The helical face of this STAS domain-containing protein from Rhizobiaceae posed a problem of mixed chemistry. Aliphatic side chains, which are best shielded from water, lay among histidines, hydroxyl groups and carboxylates, which are costly to bury without polar partners. A nanobody (VHH) directed at this site had to accommodate both.

Target sequence: MTADRKYKDVVKLPNSLVIKNMSEVHGIIHVRLTESPEITLEIPEDAEADLSFVQLVESARMDARAAGKTMRLASPATGSVLKVLKRGGFTDAQSAEDAQFWLHQEVRV

Starting nanobody sequence: QLQLVESGGGLVQAGGSMRLSCAASRNSNIVAMGWHRQAPGKQRELVAKIVLSLIIYADSVKGRFTISRDNTKNTVYLQMNSLKVEDTAVYYCAASIQFSFRKYWGQGTQVTVSS

Structure prediction before any mutation:
């Protein structure tokens, strides 16, 4: 029996996902999106995040879509990232696509 | 708004060399700069890019092209050696600034390699 592989081209992000480290995070994602048609972001469970990280990922999502590339999260957002999403209103009035990306939630049709 | 100005294109014989330059209108917060090219009837493709300090080349130009950056002038260069007819294209400078994946494009410069 062959086990299904969940994701290819996993990008492990650093624990510091705040504005002072956002140049590094930007560069990591930029290189991997340049090299691959499909990437998966792995956010550490105890990552420290602020709004700049959410905004960067949103910009990367738009770029990937425009280029016909796929970007996803390895796991739904938790901890600090989820708190930022809630404070920014991303969890309450989101499109189905945003809910699937950030929270791995499906919207019934 | 970020503006990019390319220079250095033109006509060159196969086996020759040419250097392209691209200057950005401002120098702060640029995360990535590089070159794409588009031959007639083809899609625009990456040639070379510098992302922070990391360099990426398309396989078709590795060993022949060299990208470099002068941070004091906010300028990126593409040294093209051992040019082939298939390198003929319009070469576009592209850049991204911090916290955004939006690409800013130059107007393009024609490179024509004759046999």
């Amino acid at each position: 029996m062959t086990a299904d592989r969940k994701y290819k081209d996993v990008v492990k992000l650093p624990n510091s996902l705040v504005i002072k480290n956002m140049s590094e995070v930007h560069g990591i994602i930029h290189v991997r999106l340049t090299e691959s048609p499909e990437i998966t972001l792995e956010i550490p469970e105890d990552a420290e995040a602020d709004l700049s990280f959410v905004q960067l990922v949103e910009s990367a999502r738009m770029d990937a879509r425009a280029a016909g590339k796929t970007m996803r999260l390895a796991s739904p957002a938790t901890g600090s990232v989820l708190k930022v999403l809630k404070r920014g209103g991303f969890t309450d009035a989101q499109s189905a696509e945003d809910a699937q990306f950030w929270l791995h939630q499906e919207v019934r049709v | 708004q970020l503006q990019l100005v390319e220079s250095g294109g033109g006509l060159v014989q196969a086996g020759g060399s040419m250097r392209l330059s691209c200057a950005a209108s401002r120098n702060s917060n640029i995360v990535a700069m590089g070159w794409h090219r588009q031959a007639p009837g083809k899609q625009r493709e990456l040639v070379a890019k510098i992302v922070l300090s990391l360099i990426i080349y398309a396989d078709s130009v590795k060993g022949r092209f060299t990208i470099s950056r002068d941070n004091t002038k906010n300028t990126v260069y593409l040294q093209m050696n051992s040019l082939k007819v298939e390198d003929t294209a319009v070469y576009y400078c592209a850049a991204s600034i911090q916290f955004s994946f939006r690409k800013y494009w130059g107007q393009g410069t024609q490179v024509t390699v004759s046999s």

All structures and changes in binding were computed predictions, and none was checked by experiment. Residues were numbered sequentially along each chain, without an antibody numbering scheme.

In the starting model, binder Val31 in CDR1 rested on target His26, while CDR2 covered target Gly27, His30, Val31 and Thr34. CDR3 reached from this helix to a second helical stretch, where binder Lys103 formed a salt bridge with target Asp63. Each trial was built on and compared with the running best, initially the starting nanobody.

Trial 1 introduced F99G in CDR3, where binder Phe99 lay against target Ile19 and Met22 and hydrogen-bonded through its backbone to His26. The mutation was predicted to diminish binding sharply and was dropped. The variant could not be placed reliably on the target. In this particular sequence, the loop may have depended on the ring to hold its position.

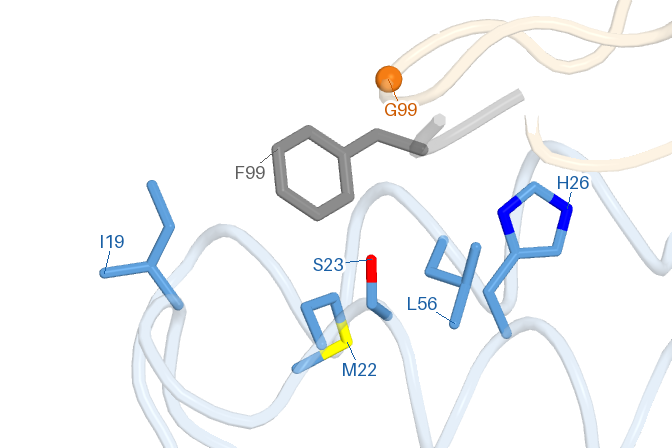
F99G is overlaid on the earlier pose, with the old side chain in gray, the new residue in orange and target residues, including Ile19, Met22 and His26, in blue. Throughout, dashed lines are the polar contacts of just the one model drawn; the discussion ignores those that don't recur across predictions.

Trial 2 made Q98G at the adjacent position, where binder Gln98 hydrogen-bonded to target Ser23. The calculation strongly disfavored it, and the starting design was retained. No dependable bound model emerged. Removing the side chain may have left a gap at the interface or loosened the loop, so the hydrogen bond itself was not necessarily the important loss.

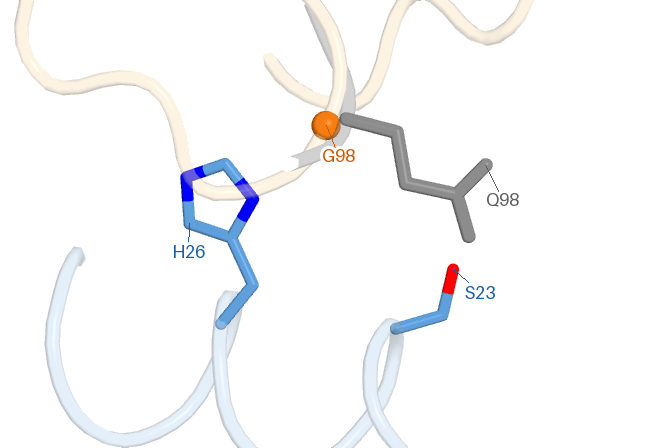
Q98G is shown on the earlier pose beside target Ser23 and His26.

Trial 3 tested F99Q, exchanging the binder ring that touched target Ile19 and Met22 for a polar amide. This variant was far inferior by the score and was set aside. Its binding geometry remained uncertain. Glutamine was plausibly a poor partner for two nonpolar side chains, which could not replace the water around its amide.

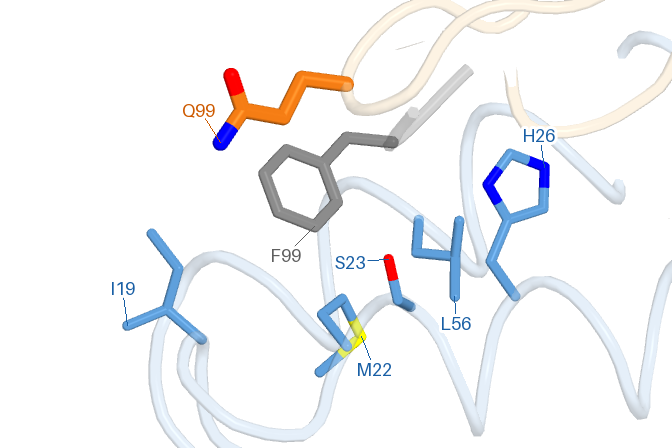
F99Q is superimposed on the earlier pose near target Ile19, Met22 and His26.

Trial 4 introduced L52N in CDR2, where binder Leu52 only grazed target Ser23 and Gly27. The mutation was predicted to boost binding, and the variant became the running best. Asn52 was just as loosely associated with those residues, so the contacts did not explain the gain. A small polar residue may have suited this edge of the interface better than a poorly buried leucine.

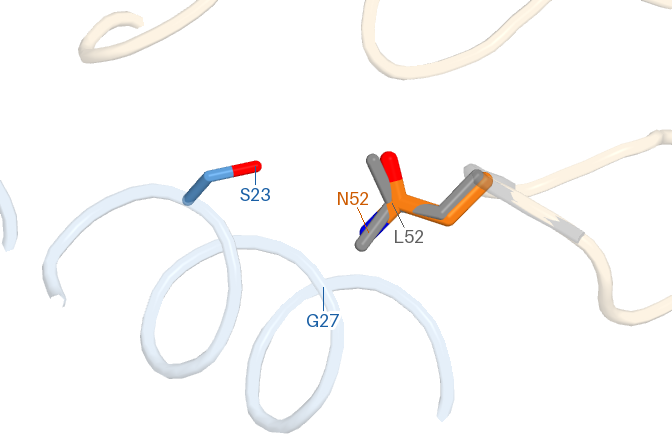
L52N is shown beside target Ser23 and Gly27.

Trial 5 made F101V in CDR3. Binder Phe101 sat between target His26, Ile29, His30 and Leu33 on one side and Leu56, Ser59, Ala60 and Asp63 on the other, with a backbone hydrogen bond to Ser59. The mutation was predicted to be highly deleterious and was not kept. No credible complex was obtained, perhaps because the short, branched valine could not fill the space between the helices.

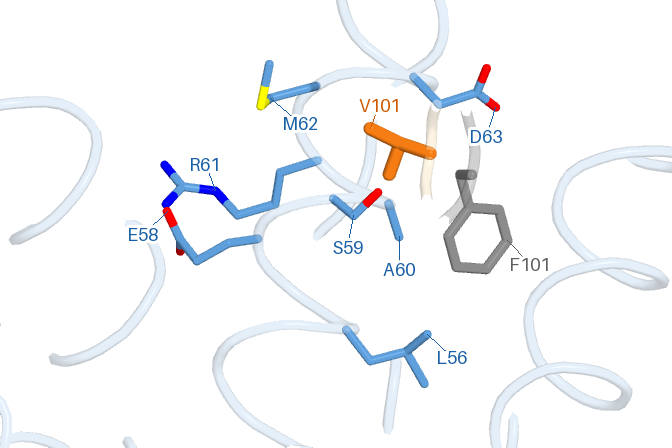
F101V is overlaid on the earlier pose near target Leu56, Ser59, Ala60 and Asp63.

Trial 6 combined L54E and I56L in CDR2. Binder Leu54 made only glancing contact with target Val31, while binder Ile56 lay against target Val31, Thr34 and Glu35. The pair was favored by the calculation and joined Asn52 in the running best. Binder Glu54 now rested on target Val31, and binder Leu56 touched target Val31 and Thr34. Glutamate may have offered its methylene groups for packing while keeping its charge in water, but neither mutation could be credited separately.

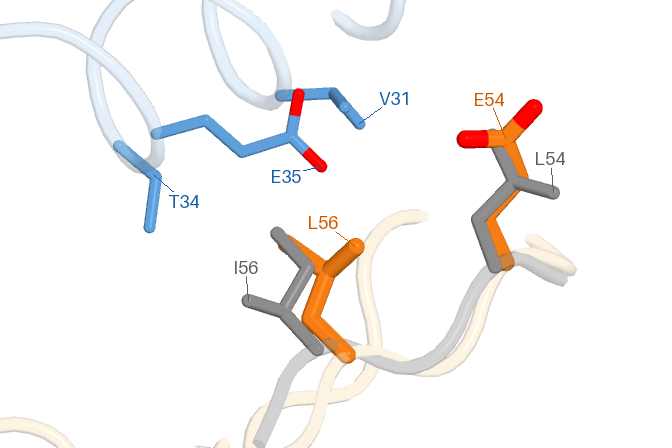
L54E and I56L are shown with target Val31, Thr34 and Glu35.

Trial 7 tested K49S at a CDR2 lysine that hydrogen-bonded to target His30 and Thr34 and also leaned on the threonine. It was predicted to diminish binding greatly, leaving the running best unchanged. Binder Ser49 kept no persistent contact with the target. Although serine can form hydrogen bonds, it was probably too short to reach either partner.

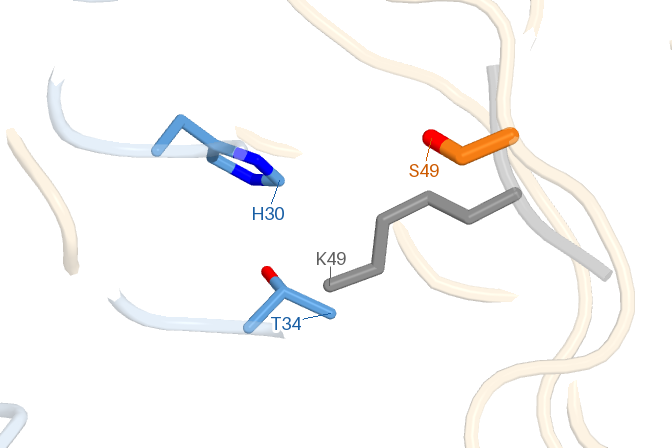
K49S is shown opposite target His30 and Thr34.

Trial 8 introduced F101E where the binder ring lay among target His26, Ile29, His30, Leu56, Ser59, Ala60 and Asp63. The variant was heavily disfavored by the calculation and was discarded. It had no well-defined bound position. A carboxylate here would probably be costly to bury and could be repelled by target Asp63.

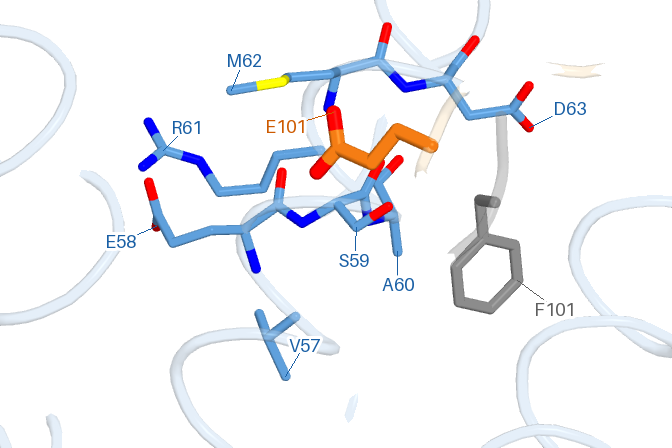
F101E is placed on the earlier pose near target Ser59, Ala60 and Asp63.

Trial 9 made E54M, replacing the binder glutamate that rested on target Val31. The mutation was predicted to be neutral, and Glu54 was retained. Met54 touched the same valine, which suggested that the negative charge was dispensable and that either long, flexible side chain could supply the contact.

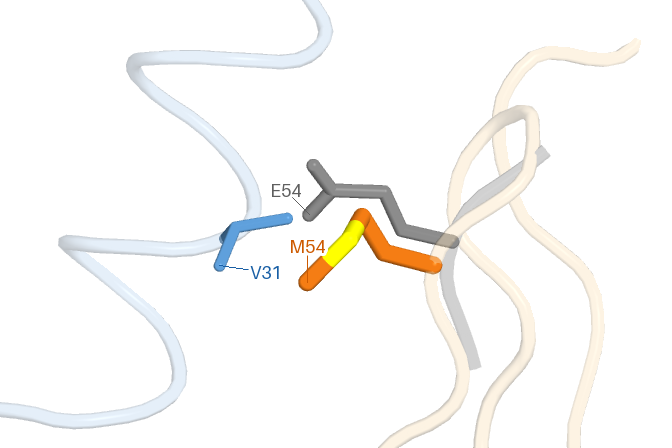
E54M is shown next to target Val31.

Trial 10 paired E54A with F99I. Binder Glu54 contacted target Val31, while Phe99 covered target Ile19 and Met22 and bonded through its backbone to His26. The combination was far inferior by the score and was rejected. Neither new residue held a steady contact, and binder Leu56 also lost its packing against target Val31. Both loops appeared to have loosened, although the share due to each mutation was unresolved.

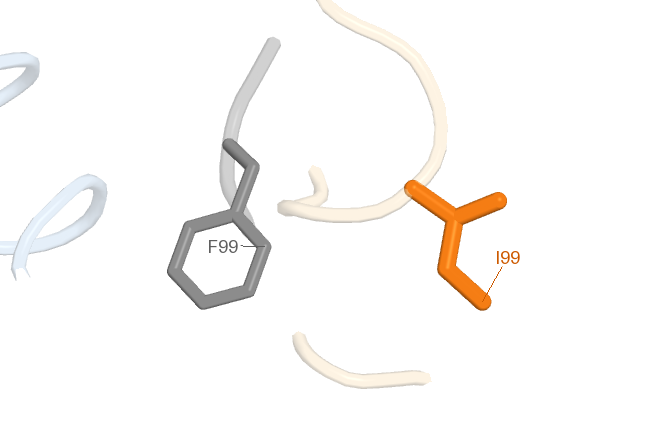
F99I is shown with the previous binder superimposed on the new pose.

Trial 11 tested F101Y, adding a hydroxyl to the binder ring that lay between the helices against target Ile29, Leu56 and their neighbors. The change was predicted to be severely deleterious, and Phe101 stayed. The modelling gave no trustworthy arrangement of the complex. The pocket may have lacked either room or a hydrogen-bond partner for the extra oxygen.

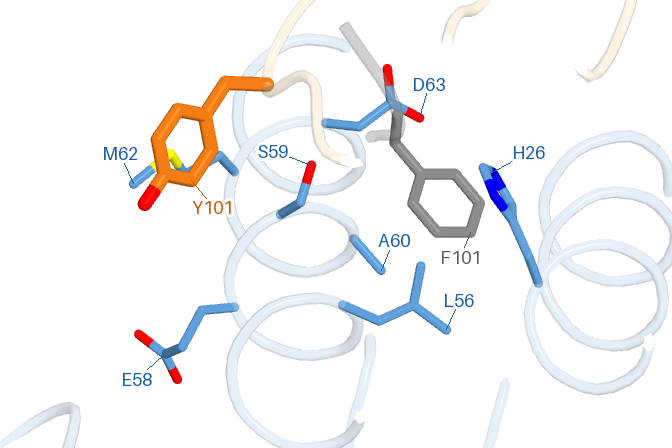
F101Y is overlaid on the earlier pose with target His26, Leu56, Ser59 and Asp63.

Trial 12 introduced F101H, placing a smaller, polar ring where the binder phenylalanine met target residues including Ile29, Leu56 and Ala60. The calculation disfavored it by a wide margin, and it was not adopted. Its contacts could not be assigned with confidence. Aromatic character alone appeared insufficient, possibly because imidazole offers less nonpolar surface and is harder to strip of water.

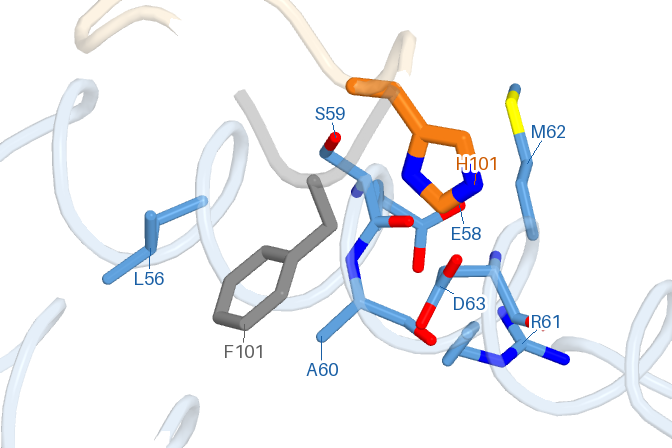
F101H is shown on the earlier pose beside target Leu56, Ser59, Ala60 and Asp63.

Trial 13 combined I97L and F101L in CDR3. Binder Ile97 only brushed target His26, whereas Phe101 filled the pocket between the target helices. Together the mutations were predicted to diminish binding markedly, and neither was carried forward. No reliable binding mode was found. Loss of the flat ring would fit the other results at position 101, but an effect of I97L could not be excluded.

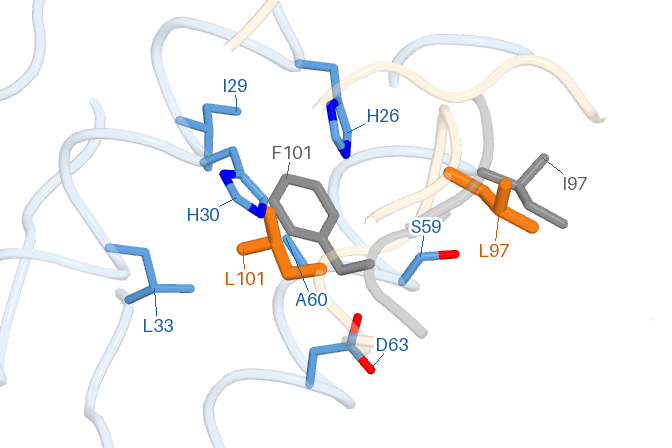
I97L and F101L are shown with target residues including His26, Ile29, His30 and Ser59.

Trial 14 made L56I and Q98G together. Binder Leu56 lay against target Val31 and Thr34, and Gln98 by now only skimmed target Ser23 and His26. The variant was much inferior by the score, so the running best stood. Binder Ile56 contacted target Val31, Thr34 and Glu35, Gly98 scarcely reached His26, and the backbone of binder Phe99 lost its hydrogen bond to His26. That loss, together with trial 2, suggested that Gly98 unsettled CDR3, although this trial did not isolate it.

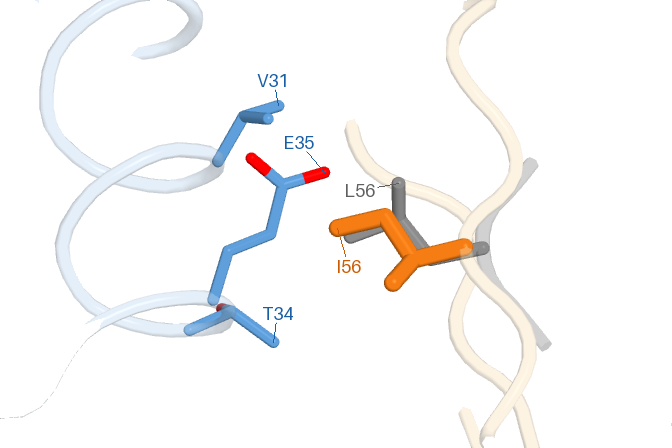
L56I is shown against target Val31, Thr34 and Glu35.

Trial 15 paired K49Y with Q98N. Binder Lys49 hydrogen-bonded to target His30 and Thr34, while Gln98 lightly touched target Ser23 and His26. The pair was predicted to be strongly deleterious and was dropped. The bound orientation was left undetermined. A rigid tyrosine may have failed to reproduce the bonds made by lysine, and the shorter side chain at position 98 may also have contributed.

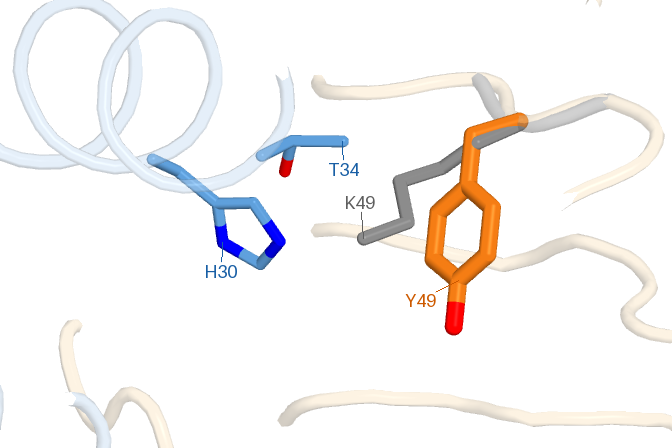
K49Y is superimposed on the earlier pose near target His30 and Thr34.

Trial 16 applied F99G to the running best, in which binder Phe99 still lay on target Ile19 and Met22 and made its backbone hydrogen bond to His26. The mutation was predicted to boost binding greatly, and this variant became the running best. Gly99 gave up the ring contacts but preserved the backbone bond. Elsewhere, binder Asn52 gained a hydrogen bond to target Ser23, and binder Gln98 settled against target Met22.

The same mutation had been strongly disfavored in trial 1, before L52N, L54E and I56L were present. Removing the ring may have let the binder seat itself differently, in a way that paid off when asparagine could bond to target Ser23, as the leucine side chain could not. The comparison showed a dependence on the CDR2 sequence without establishing which of its mutations was responsible.

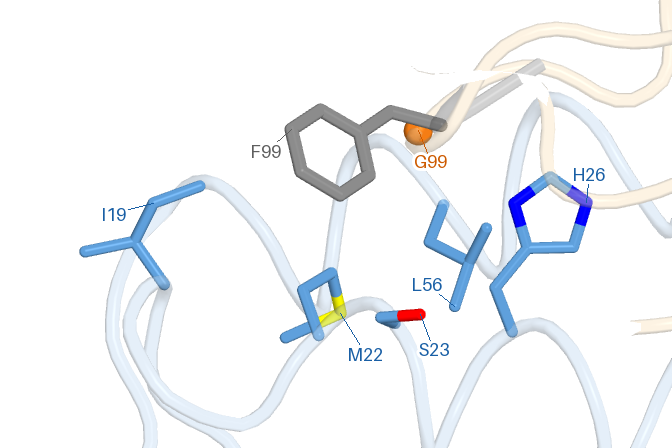
F99G is shown with target Ile19, Met22, Ser23 and His26.

Trial 17 tested Q98I, replacing the binder glutamine that now rested on target Met22 and Ser23. The variant was about equivalent by the score, and Gln98 was kept. Ile98 contacted the same residues, implying that side-chain packing mattered more than the amide in this setting.

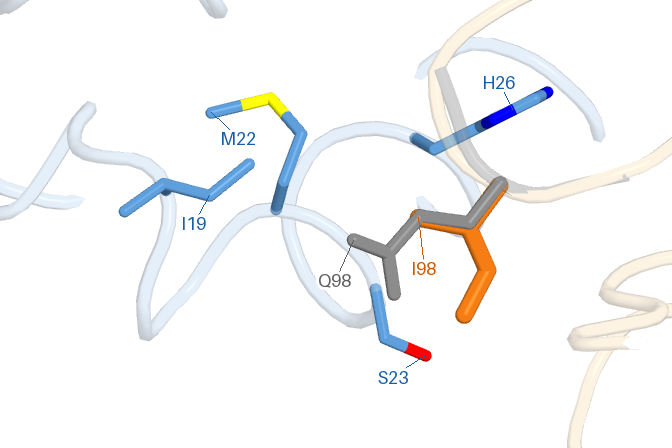
Q98I is shown near target Ile19, Met22, Ser23 and His26.

The best design overall was the variant from trial 16, carrying L52N, L54E, I56L and F99G. It was far superior to the starting nanobody by the score, and its interface was predicted with confidence.

Final nanobody sequence: QLQLVESGGGLVQAGGSMRLSCAASRNSNIVAMGWHRQAPGKQRELVAKIVNSEILYADSVKGRFTISRDNTKNTVYLQMNSLKVEDTAVYYCAASIQGSFRKYWGQGTQVTVSS

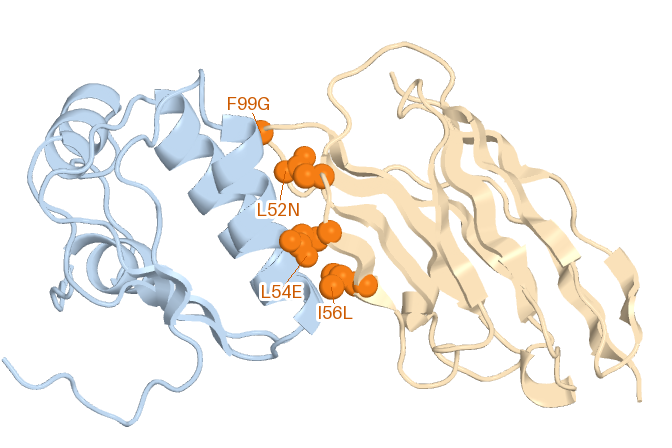
The whole final complex is shown with the target in pale blue, the binder in pale orange and the side chains that differ from the start as orange spheres.

The predictions favored a binder anchored by phenylalanine at position 101, seated between the target helices. Every variant with a smaller, charged or more polar residue there was strongly disfavored, including the one with tyrosine. In the final model, binder Ser100 and Lys103 flanked this anchor with a hydrogen bond to target Ser59 and a salt bridge to Asp63. Binder Val31, Ala32 and Val51 added packing along the helix bearing target His26 and His30, although none of these supporting positions was varied.

In CDR2, the calculations favored the reach of lysine at position 49 for target His30 and Thr34, and a small polar asparagine at 52 for target Ser23. Over target Val31 and Thr34, they favored a long side chain at 54, either glutamate or methionine, together with leucine at 56. In CDR3, position 98 accepted glutamine or isoleucine against target Met22 and Ser23, while glycine was preferred at 99, bonding through its backbone to target His26. The changes to avoid, by these predictions, were replacing Phe101, shortening Lys49, placing glycine at 98, and removing the ring at 99 without the accompanying CDR2 mutations.